# Nanobody swaps against a Kutzneria RES domain protein

A tryptophan was the landmark of this site on the target, a RES domain-containing protein from Kutzneria. It lay on a strand, with methionines on nearby strands and a helix carrying aromatic and acidic side chains to one side.

Target sequence: MRVRCVRAARVVDGVALEDSPWIRIGAEYVVISLMMDSNRRAMLQVVDEARPDPGWFDAEMFETTSTRIPPNWSARVRGTGVIEFAPARWLDDGFWERFYDDERVAVAVFREDLEVILSDSAFVDPHQGTGIEAPSG

Starting nanobody: QVQLQESGGGLVQAGGSLRLSCAASGNIFESLGIGWYRQAPGKEREFVAAIMPLGVTYYADSVKGRFTISRDNAKNTVYLQMNSLKPEDTAVYYCASFGDRYWGQGTQVTVSS

Computed backbone of the complex, before any changes:
């Protein structure tokens, strides 16, 4: 799943992230996970392929450029009503705590599942001039 | 541009409590995942707690049950309530945003025995 940044902030807030170094209007990003709640608020976790450090941004900042759901996503509902879509191993209890603490195994799991998503995302973007080879088929 | 400012550090006796605050400047606060890290002298930085935009929380095992992270979007502030403090909790505490790498300047917490 790929998206293009079309505005720097939520419409409700009205104020731009115009000088943010981590997201640029007009740039494309790969969606690696998302979360949403019952209040119509959705957050996308995205990476720039040149900078694979993940960031969370409001879905209202983007328009979809590729609708393909990553093949390794699973879904979870939390007791608070938050719905998550992410690679199944990232949804395991304690995963993000270990990742944020730079645990070697958690970082390796993150990178492995991220690579699956990045490889899949290359199929559906004809404007992708990155040298990433599309799988045969 | 986002700036993060920590406050609420100080000296406290073991078993005591402190509340740290992380105030964010700028207008993207509700879109930020914000967390706390700590670093004791001569040690690597370690993760303490995080709160994501939709209220999802994460805690290091060493602080579960003693520390509580919360956010007040109206005040653009994240709080770390630290209870049952131990000398091992002595460190400089930093707040950070996830994904955009903004860091605060740190606040010293010292827990005396």
């Amino acid at each position: 799943m790929r998206v293009r940044c079309v505005r720097a902030a939520r419409v409700v807030d009205g104020v731009a992230l115009e000088d943010s170094p981590w997201i640029r209007i007009g740039a494309e990003y790969v969606v690696i996970s998302l979360m949403m709640d019952s209040n119509r608020r959705a957050m996308l976790q995205v990476v720039d392929e040149a900078r694979p450090d993940p960031g969370w941004f409001d879905a209202e900042m983007f328009e979809t450029t590729s609708t393909r759901i990553p093949p390794n996503w699973s879904a979870r509902v939390r007791g608070t009503g938050v719905i998550e879509f992410a690679p199944a191993r990232w949804l395991d209890d304690g995963f993000w705590e270990r990742f944020y603490d730079d645990e070697r195994v958690a970082v390796a799991v993150f990178r492995e599942d991220l690579e699956v998503i990045l490889s899949d995302s290359a199929f559906v973007d004809p404007h992708q001039g990155t040298g990433i080879e599309a799988p045969s088929g | 541009q986002v700036q993060l400012q920590e406050s609420g550090g100080g000296l406290v006796q073991a078993g005591g409590s402190l509340r740290l605050s992380c105030a964010a400047s700028g207008n993207i606060f509700e879109s930020l995942g914000i967390g706390w890290y700590r670093q004791a002298p001569g040690k690597e930085r370690e993760f303490v707690a995080a709160i994501m935009p939709l209220g999802v929380t994460y805690y290091a095992d060493s602080v579960k049950g003693r520390f509580t992270i919360s956010r007040d979007n109206a005040k653009n502030t994240v709080y770390l309530q630290m209870n049952s403090l131990k000398p091992e909790d002595t460190a400089v505490y930093y707040c950070a945003s996830f994904g955009d790498r903004y860091w605060g300047q740190g606040t010293q917490v010292t827990v005396s025995s």

All structures here were computed, and every effect comes from a prediction model's interface score rather than an experiment. Numbering runs sequentially along each chain, without an antibody scheme. Swapped residues always belong to the nanobody, and each mutant was built on and compared with the current lead, initially the starting sequence.

## The strand face

The first mutant combined Ser31 to Lys in CDR1 with Phe98 to Ile in CDR3. Ser31 had only grazed target Arg41, Met43, Trp56 and Asp58, while Phe98 lay against target Tyr100. Predicted binding was far weaker, and the model found no reliable pose. Crowding by lysine or loss of the aromatic contact could have been responsible.

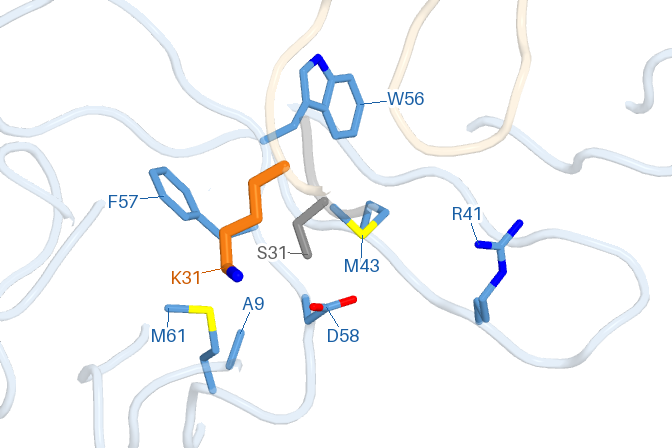
Ser31 to Lys near target Arg41, Met43, Trp56 and Asp58, with the old side chain gray, the new one orange and target residues blue. Each close-up shows one of several predicted models, with close polar atoms joined by dashes; the text counts only contacts that most of the models share.

Next came Gly33 to Asp in CDR1 and Leu54 to Phe in CDR2. Gly33 had no steady partner, and Leu54 rested on target Met35, Met36, Asp37, Arg41 and Met43. Predicted affinity rose, making this the current lead. Asp33 hydrogen-bonded to target Trp56 and Tyr100, and Phe54 extended the leucine's reach to target Ala42 and Val82. Flexible methionines mold well around an aromatic ring, though either swap could have supplied the gain.

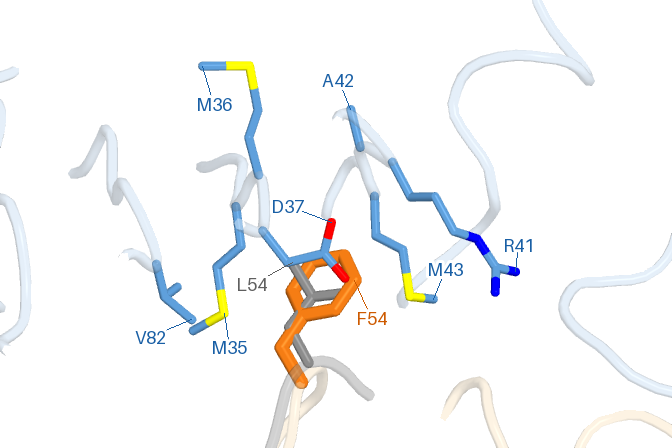
Leu54 to Phe among target Met35, Met36, Asp37, Arg41, Ala42, Met43 and Val82.

## The helix and the CDR1 edge

Tyr58 to Ile in CDR2 was paired with Asp100 to Tyr in CDR3. Tyr58 had hydrogen-bonded to target Arg78 and leaned on Trp96 and Glu97 of the target helix, whereas Asp100 made no lasting contact. This mutant was inferior by the score. Ile58 kept the helix contacts and added target Tyr100, but could not bond to the arginine, a plausible cost. The new CDR3 tyrosine found no partner.

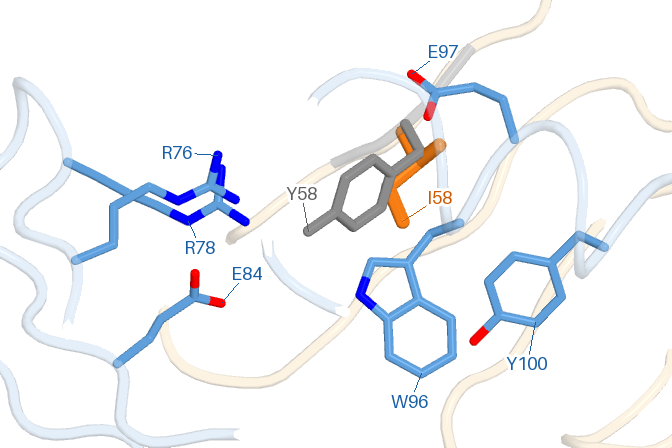
Tyr58 to Ile beside target Arg78, Trp96, Glu97 and Tyr100.

Another mutant took Asn27 to Tyr and Tyr58 to Asp. Asn27, in CDR1, had bonded to the backbone of target Ala16, and Tyr58 bridged the target's Arg78 and helix. By the model, it was much less likely to bind, with no dependable pose. Aspartate would have put a negative charge near target Glu97, though the swap at 27 may also have hurt.

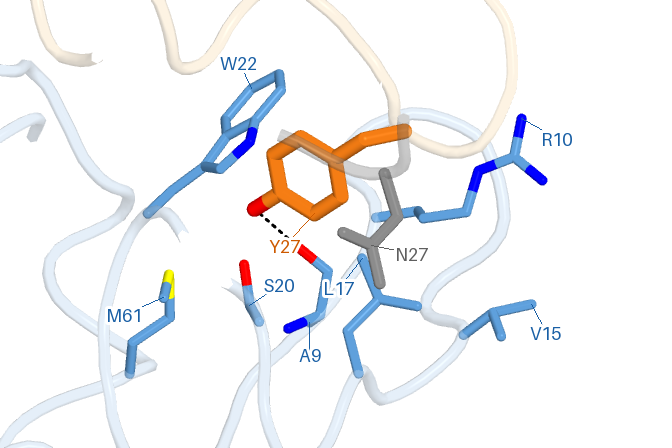
Asn27 to Tyr near target Val15, Leu17, Ser20 and Trp22.

Glu30 to Ile was tested alone, replacing a CDR1 side chain that just brushed target Val12. The mutant was predicted to bind more tightly and became the current lead. Ile30 itself only skimmed target Phe57, but the pose shifted: nanobody Phe29 settled on target Leu17 and Met61, and nanobody Asn27 formed a backbone hydrogen bond with target Glu18. Some bonds to target Trp56 were lost. Removing a charge probably let CDR1 sit closer to this greasy patch.

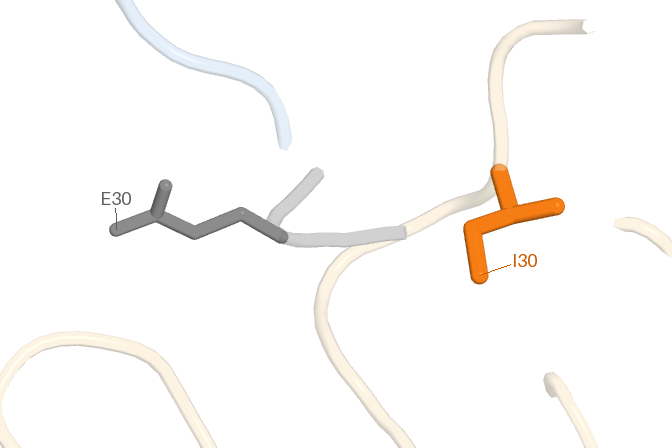
Glu30 to Ile, with the old binder laid onto the new pose and no target residue near enough to draw.

## Around target Trp56 and Met43

Asp33 to Leu came with Pro53 to Leu. Both original residues touched target Trp56, and Pro53, in CDR2, also touched target Met43. Predicted affinity fell sharply. Leu33 lay against target Trp56 and Tyr100, but Leu53 had no steady contact, and nanobody Ser31 lost its bond to the target Trp56 backbone. Proline's rigidity may have been holding CDR2 in shape.

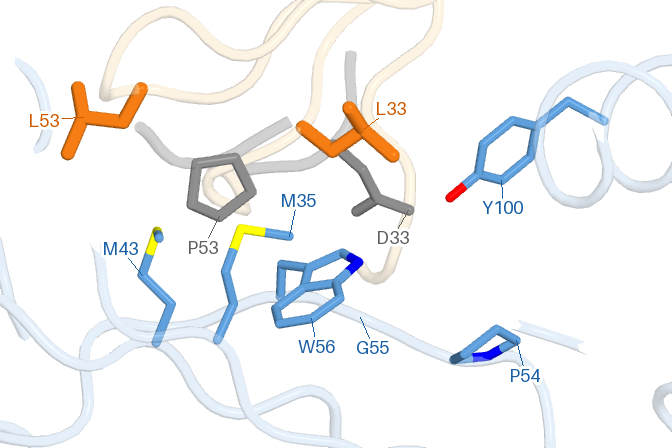
Asp33 to Leu and Pro53 to Leu near target Met35, Met43, Trp56 and Tyr100.

Pro53 to Ile and Phe54 to Met changed adjacent residues that together covered target Trp56, Val82 and the methionine-rich strands. The model rated this mutant far inferior and could not place it with confidence. Both replacements were hydrophobic, which suggested that shape mattered as well as greasiness.

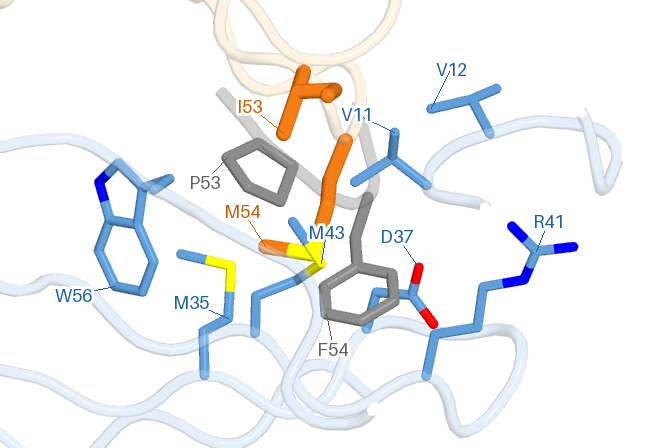
Pro53 to Ile and Phe54 to Met near target Met35, Asp37, Arg41, Met43 and Trp56.

Ile30 to His was then combined with Phe54 to Thr. Ile30 had been grazing target Phe57, and Phe54 spanned the patch around target Met35, Met43 and Val82. Predicted binding was much weaker. In a shifted pose, His30 hydrogen-bonded to target Arg10, nanobody Phe29 left target Leu17, and Thr54 reached only target Met35 and Trp56. Threonine was probably too small to cover the patch.

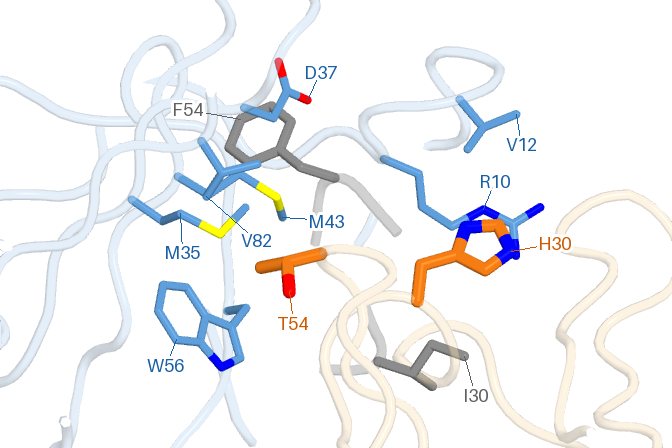
Ile30 to His and Phe54 to Thr near target Arg10, Met35, Met43, Trp56 and Val82.

Leu32 to Phe in CDR1 accompanied Tyr59 to Thr in CDR2. Leu32 had contacted target Met43, Trp56 and Phe57, with a backbone-to-backbone bond to that tryptophan. Tyr59 hardly reached target Glu97. The pair was superior by the score and carried forward as the current lead. Phe32 kept target Met43, Trp56 and the backbone bond, while the Thr59 backbone bonded to target Glu97. Nanobody Asp33 also gained a bond to the target Trp56 backbone. CDR1 may have seated better along the strand, although neither swap was isolated.

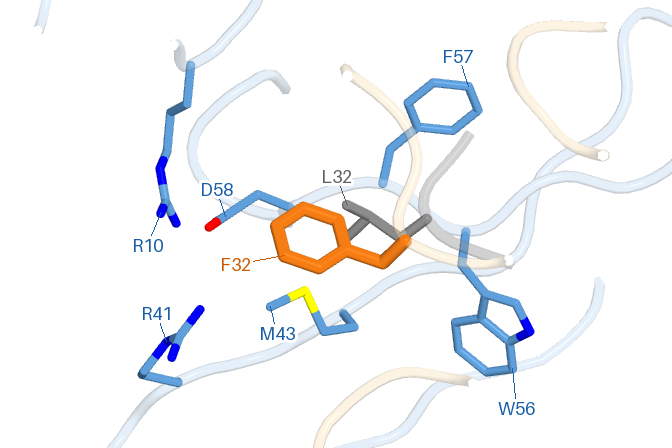
Leu32 to Phe beside target Met43, Trp56 and Phe57.

## The contacts of CDR2 and CDR3

Tyr58 to Met, on its own, replaced the residue linking target Arg78 with target Trp96 and Glu97. This mutant was predicted to bind more weakly. Met58 still touched both helix residues but lacked the bond to the arginine. That pointed to the tyrosine hydroxyl, perhaps along with its flat ring, as useful.

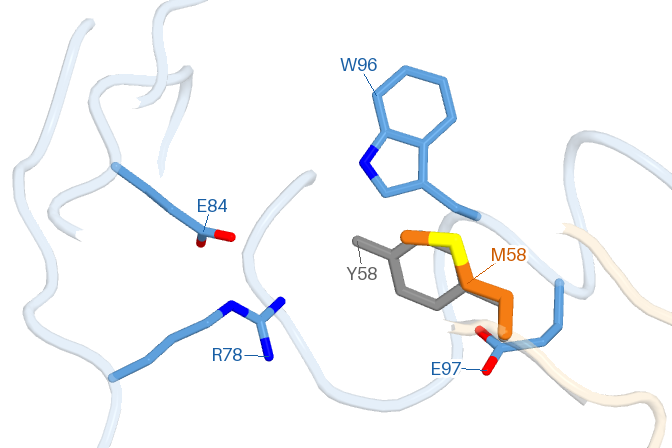
Tyr58 to Met beside target Arg78, Trp96 and Glu97.

Phe32 to Leu was tried with Arg101 to Gly. Phe32 sat on target Met43 and Trp56. Arg101, in CDR3, lay against target Trp22 and the like-charged Arg51, and held target Asp53 through a salt bridge and a bond to its backbone. Predicted affinity dropped. Leu32 recovered its earlier contacts, but Gly101 engaged nothing steadily. The missing salt bridge was a likely cause, though the reversion could have contributed.

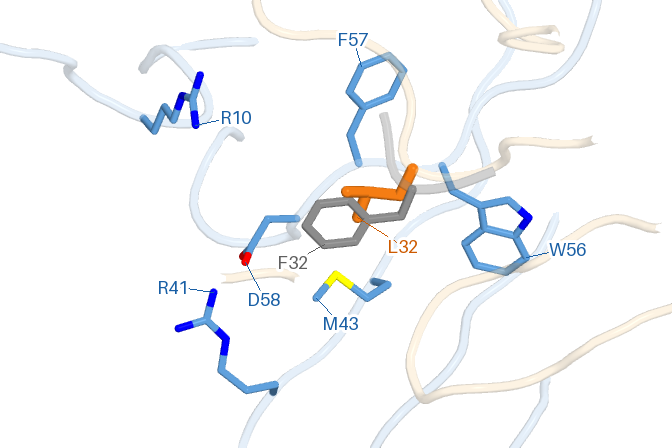
Phe32 to Leu beside target Met43, Trp56 and Phe57.

Phe32 to Tyr and Tyr58 to Arg altered the contacts with target Met43 and Trp56 and with the target's Arg78 and helix, respectively. The model judged binding far less likely and settled on no convincing pose. Arg58 may have been repelled by target Arg78, or the new hydroxyl at 32 may have fitted poorly.

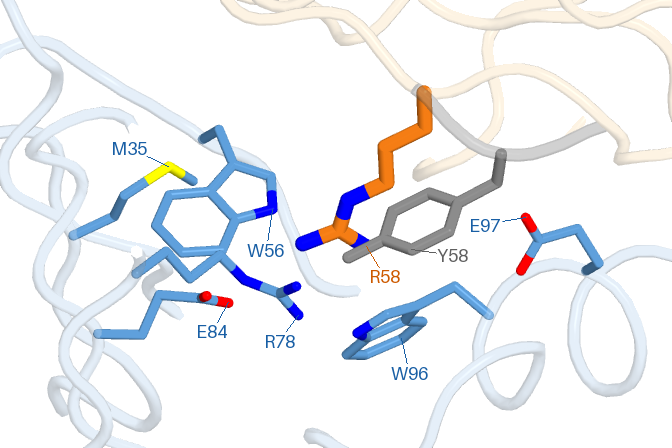
Tyr58 to Arg near target Arg78, Glu84, Trp96 and Glu97.

Tyr58 to Ile returned, now with Arg101 to Leu, changing the partners of target Arg78 and Asp53. Predicted binding was weaker. Ile58 again touched the helix without bonding to the arginine, Leu101 only brushed target Asp53, and nanobody Gly99 lost its backbone bond to target Trp22. Nonpolar side chains apparently could not make up for these polar links.

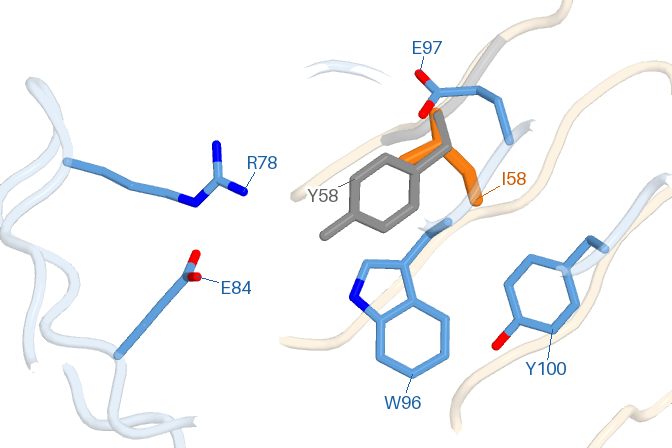
Tyr58 to Ile near target Arg78, Trp96, Glu97 and Tyr100.

## The CDR1 patch and the helix rim

Ile30 to Glu was paired with Asp33 to Ser. In the current lead, Ile30 nestled against target Leu17, Phe57 and Met61, while Asp33 lay on target Gly55 and Trp56 and bonded to the latter's backbone. The mutant scored as inferior. Glu30 lost steady contact, Ser33 scarcely met the tryptophan, and the backbone bond from nanobody Phe32 disappeared. This fitted the earlier suggestion that a charge at 30 suited the patch poorly.

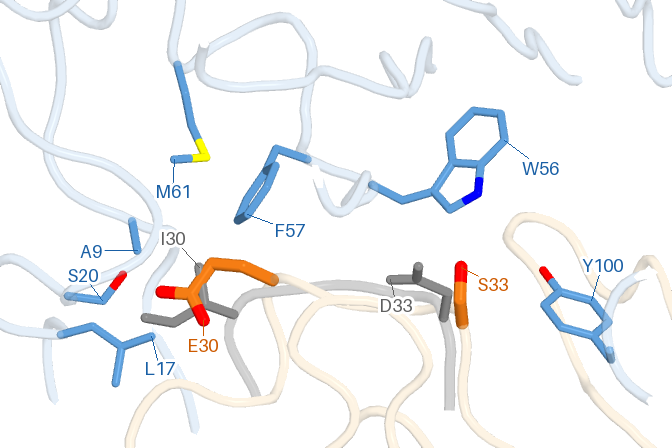
Ile30 to Glu and Asp33 to Ser near target Leu17, Trp56, Phe57 and Met61.

Thr59 to Glu replaced a residue whose backbone bonded to target Glu97. Predicted binding was essentially unchanged, and the current lead stayed. Glu59 only grazed that glutamate, but nanobody Lys64 formed a salt bridge with it, perhaps offsetting the lost bond.

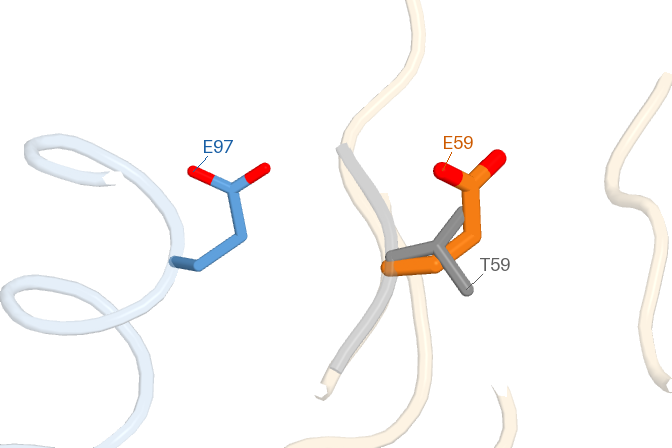
Thr59 to Glu beside target Glu97.

## The whole interface

The best design carried Glu30 to Ile, Leu32 to Phe, Gly33 to Asp, Leu54 to Phe and Tyr59 to Thr. It was predicted to bind far more tightly than the start, with a confidently modelled interface.

Final nanobody: QVQLQESGGGLVQAGGSLRLSCAASGNIFISFDIGWYRQAPGKEREFVAAIMPFGVTYTADSVKGRFTISRDNAKNTVYLQMNSLKPEDTAVYYCASFGDRYWGQGTQVTVSS

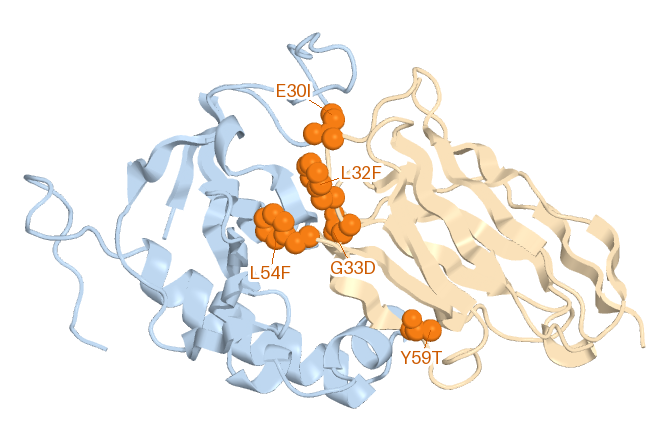
The final complex, with the target pale blue, the binder pale orange and side chains that differ from the start as orange spheres.

The predictions favored hydrophobic cover on the target's strands, with nanobody Pro53 and Phe54 over the methionines and Phe32 and Asp33 along target Trp56, bonding to its backbone. They also favored a nonpolar residue at 30 facing target Leu17, Phe57 and Met61. At the edges, nanobody Tyr58 suited target Arg78 and the helix, and Arg101 suited target Asp53. Nanobody Tyr37, Phe47 and Phe98 lay against target Tyr100, while position 59 tolerated threonine or glutamate.

Things to avoid, by these predictions, were a charge at 30, replacing Pro53 or Tyr58, shrinking Phe54 and removing Arg101's charge. Only the preferences at 30 and 58, and the tolerance at 59, were tested by single swaps, so the others remained less certain.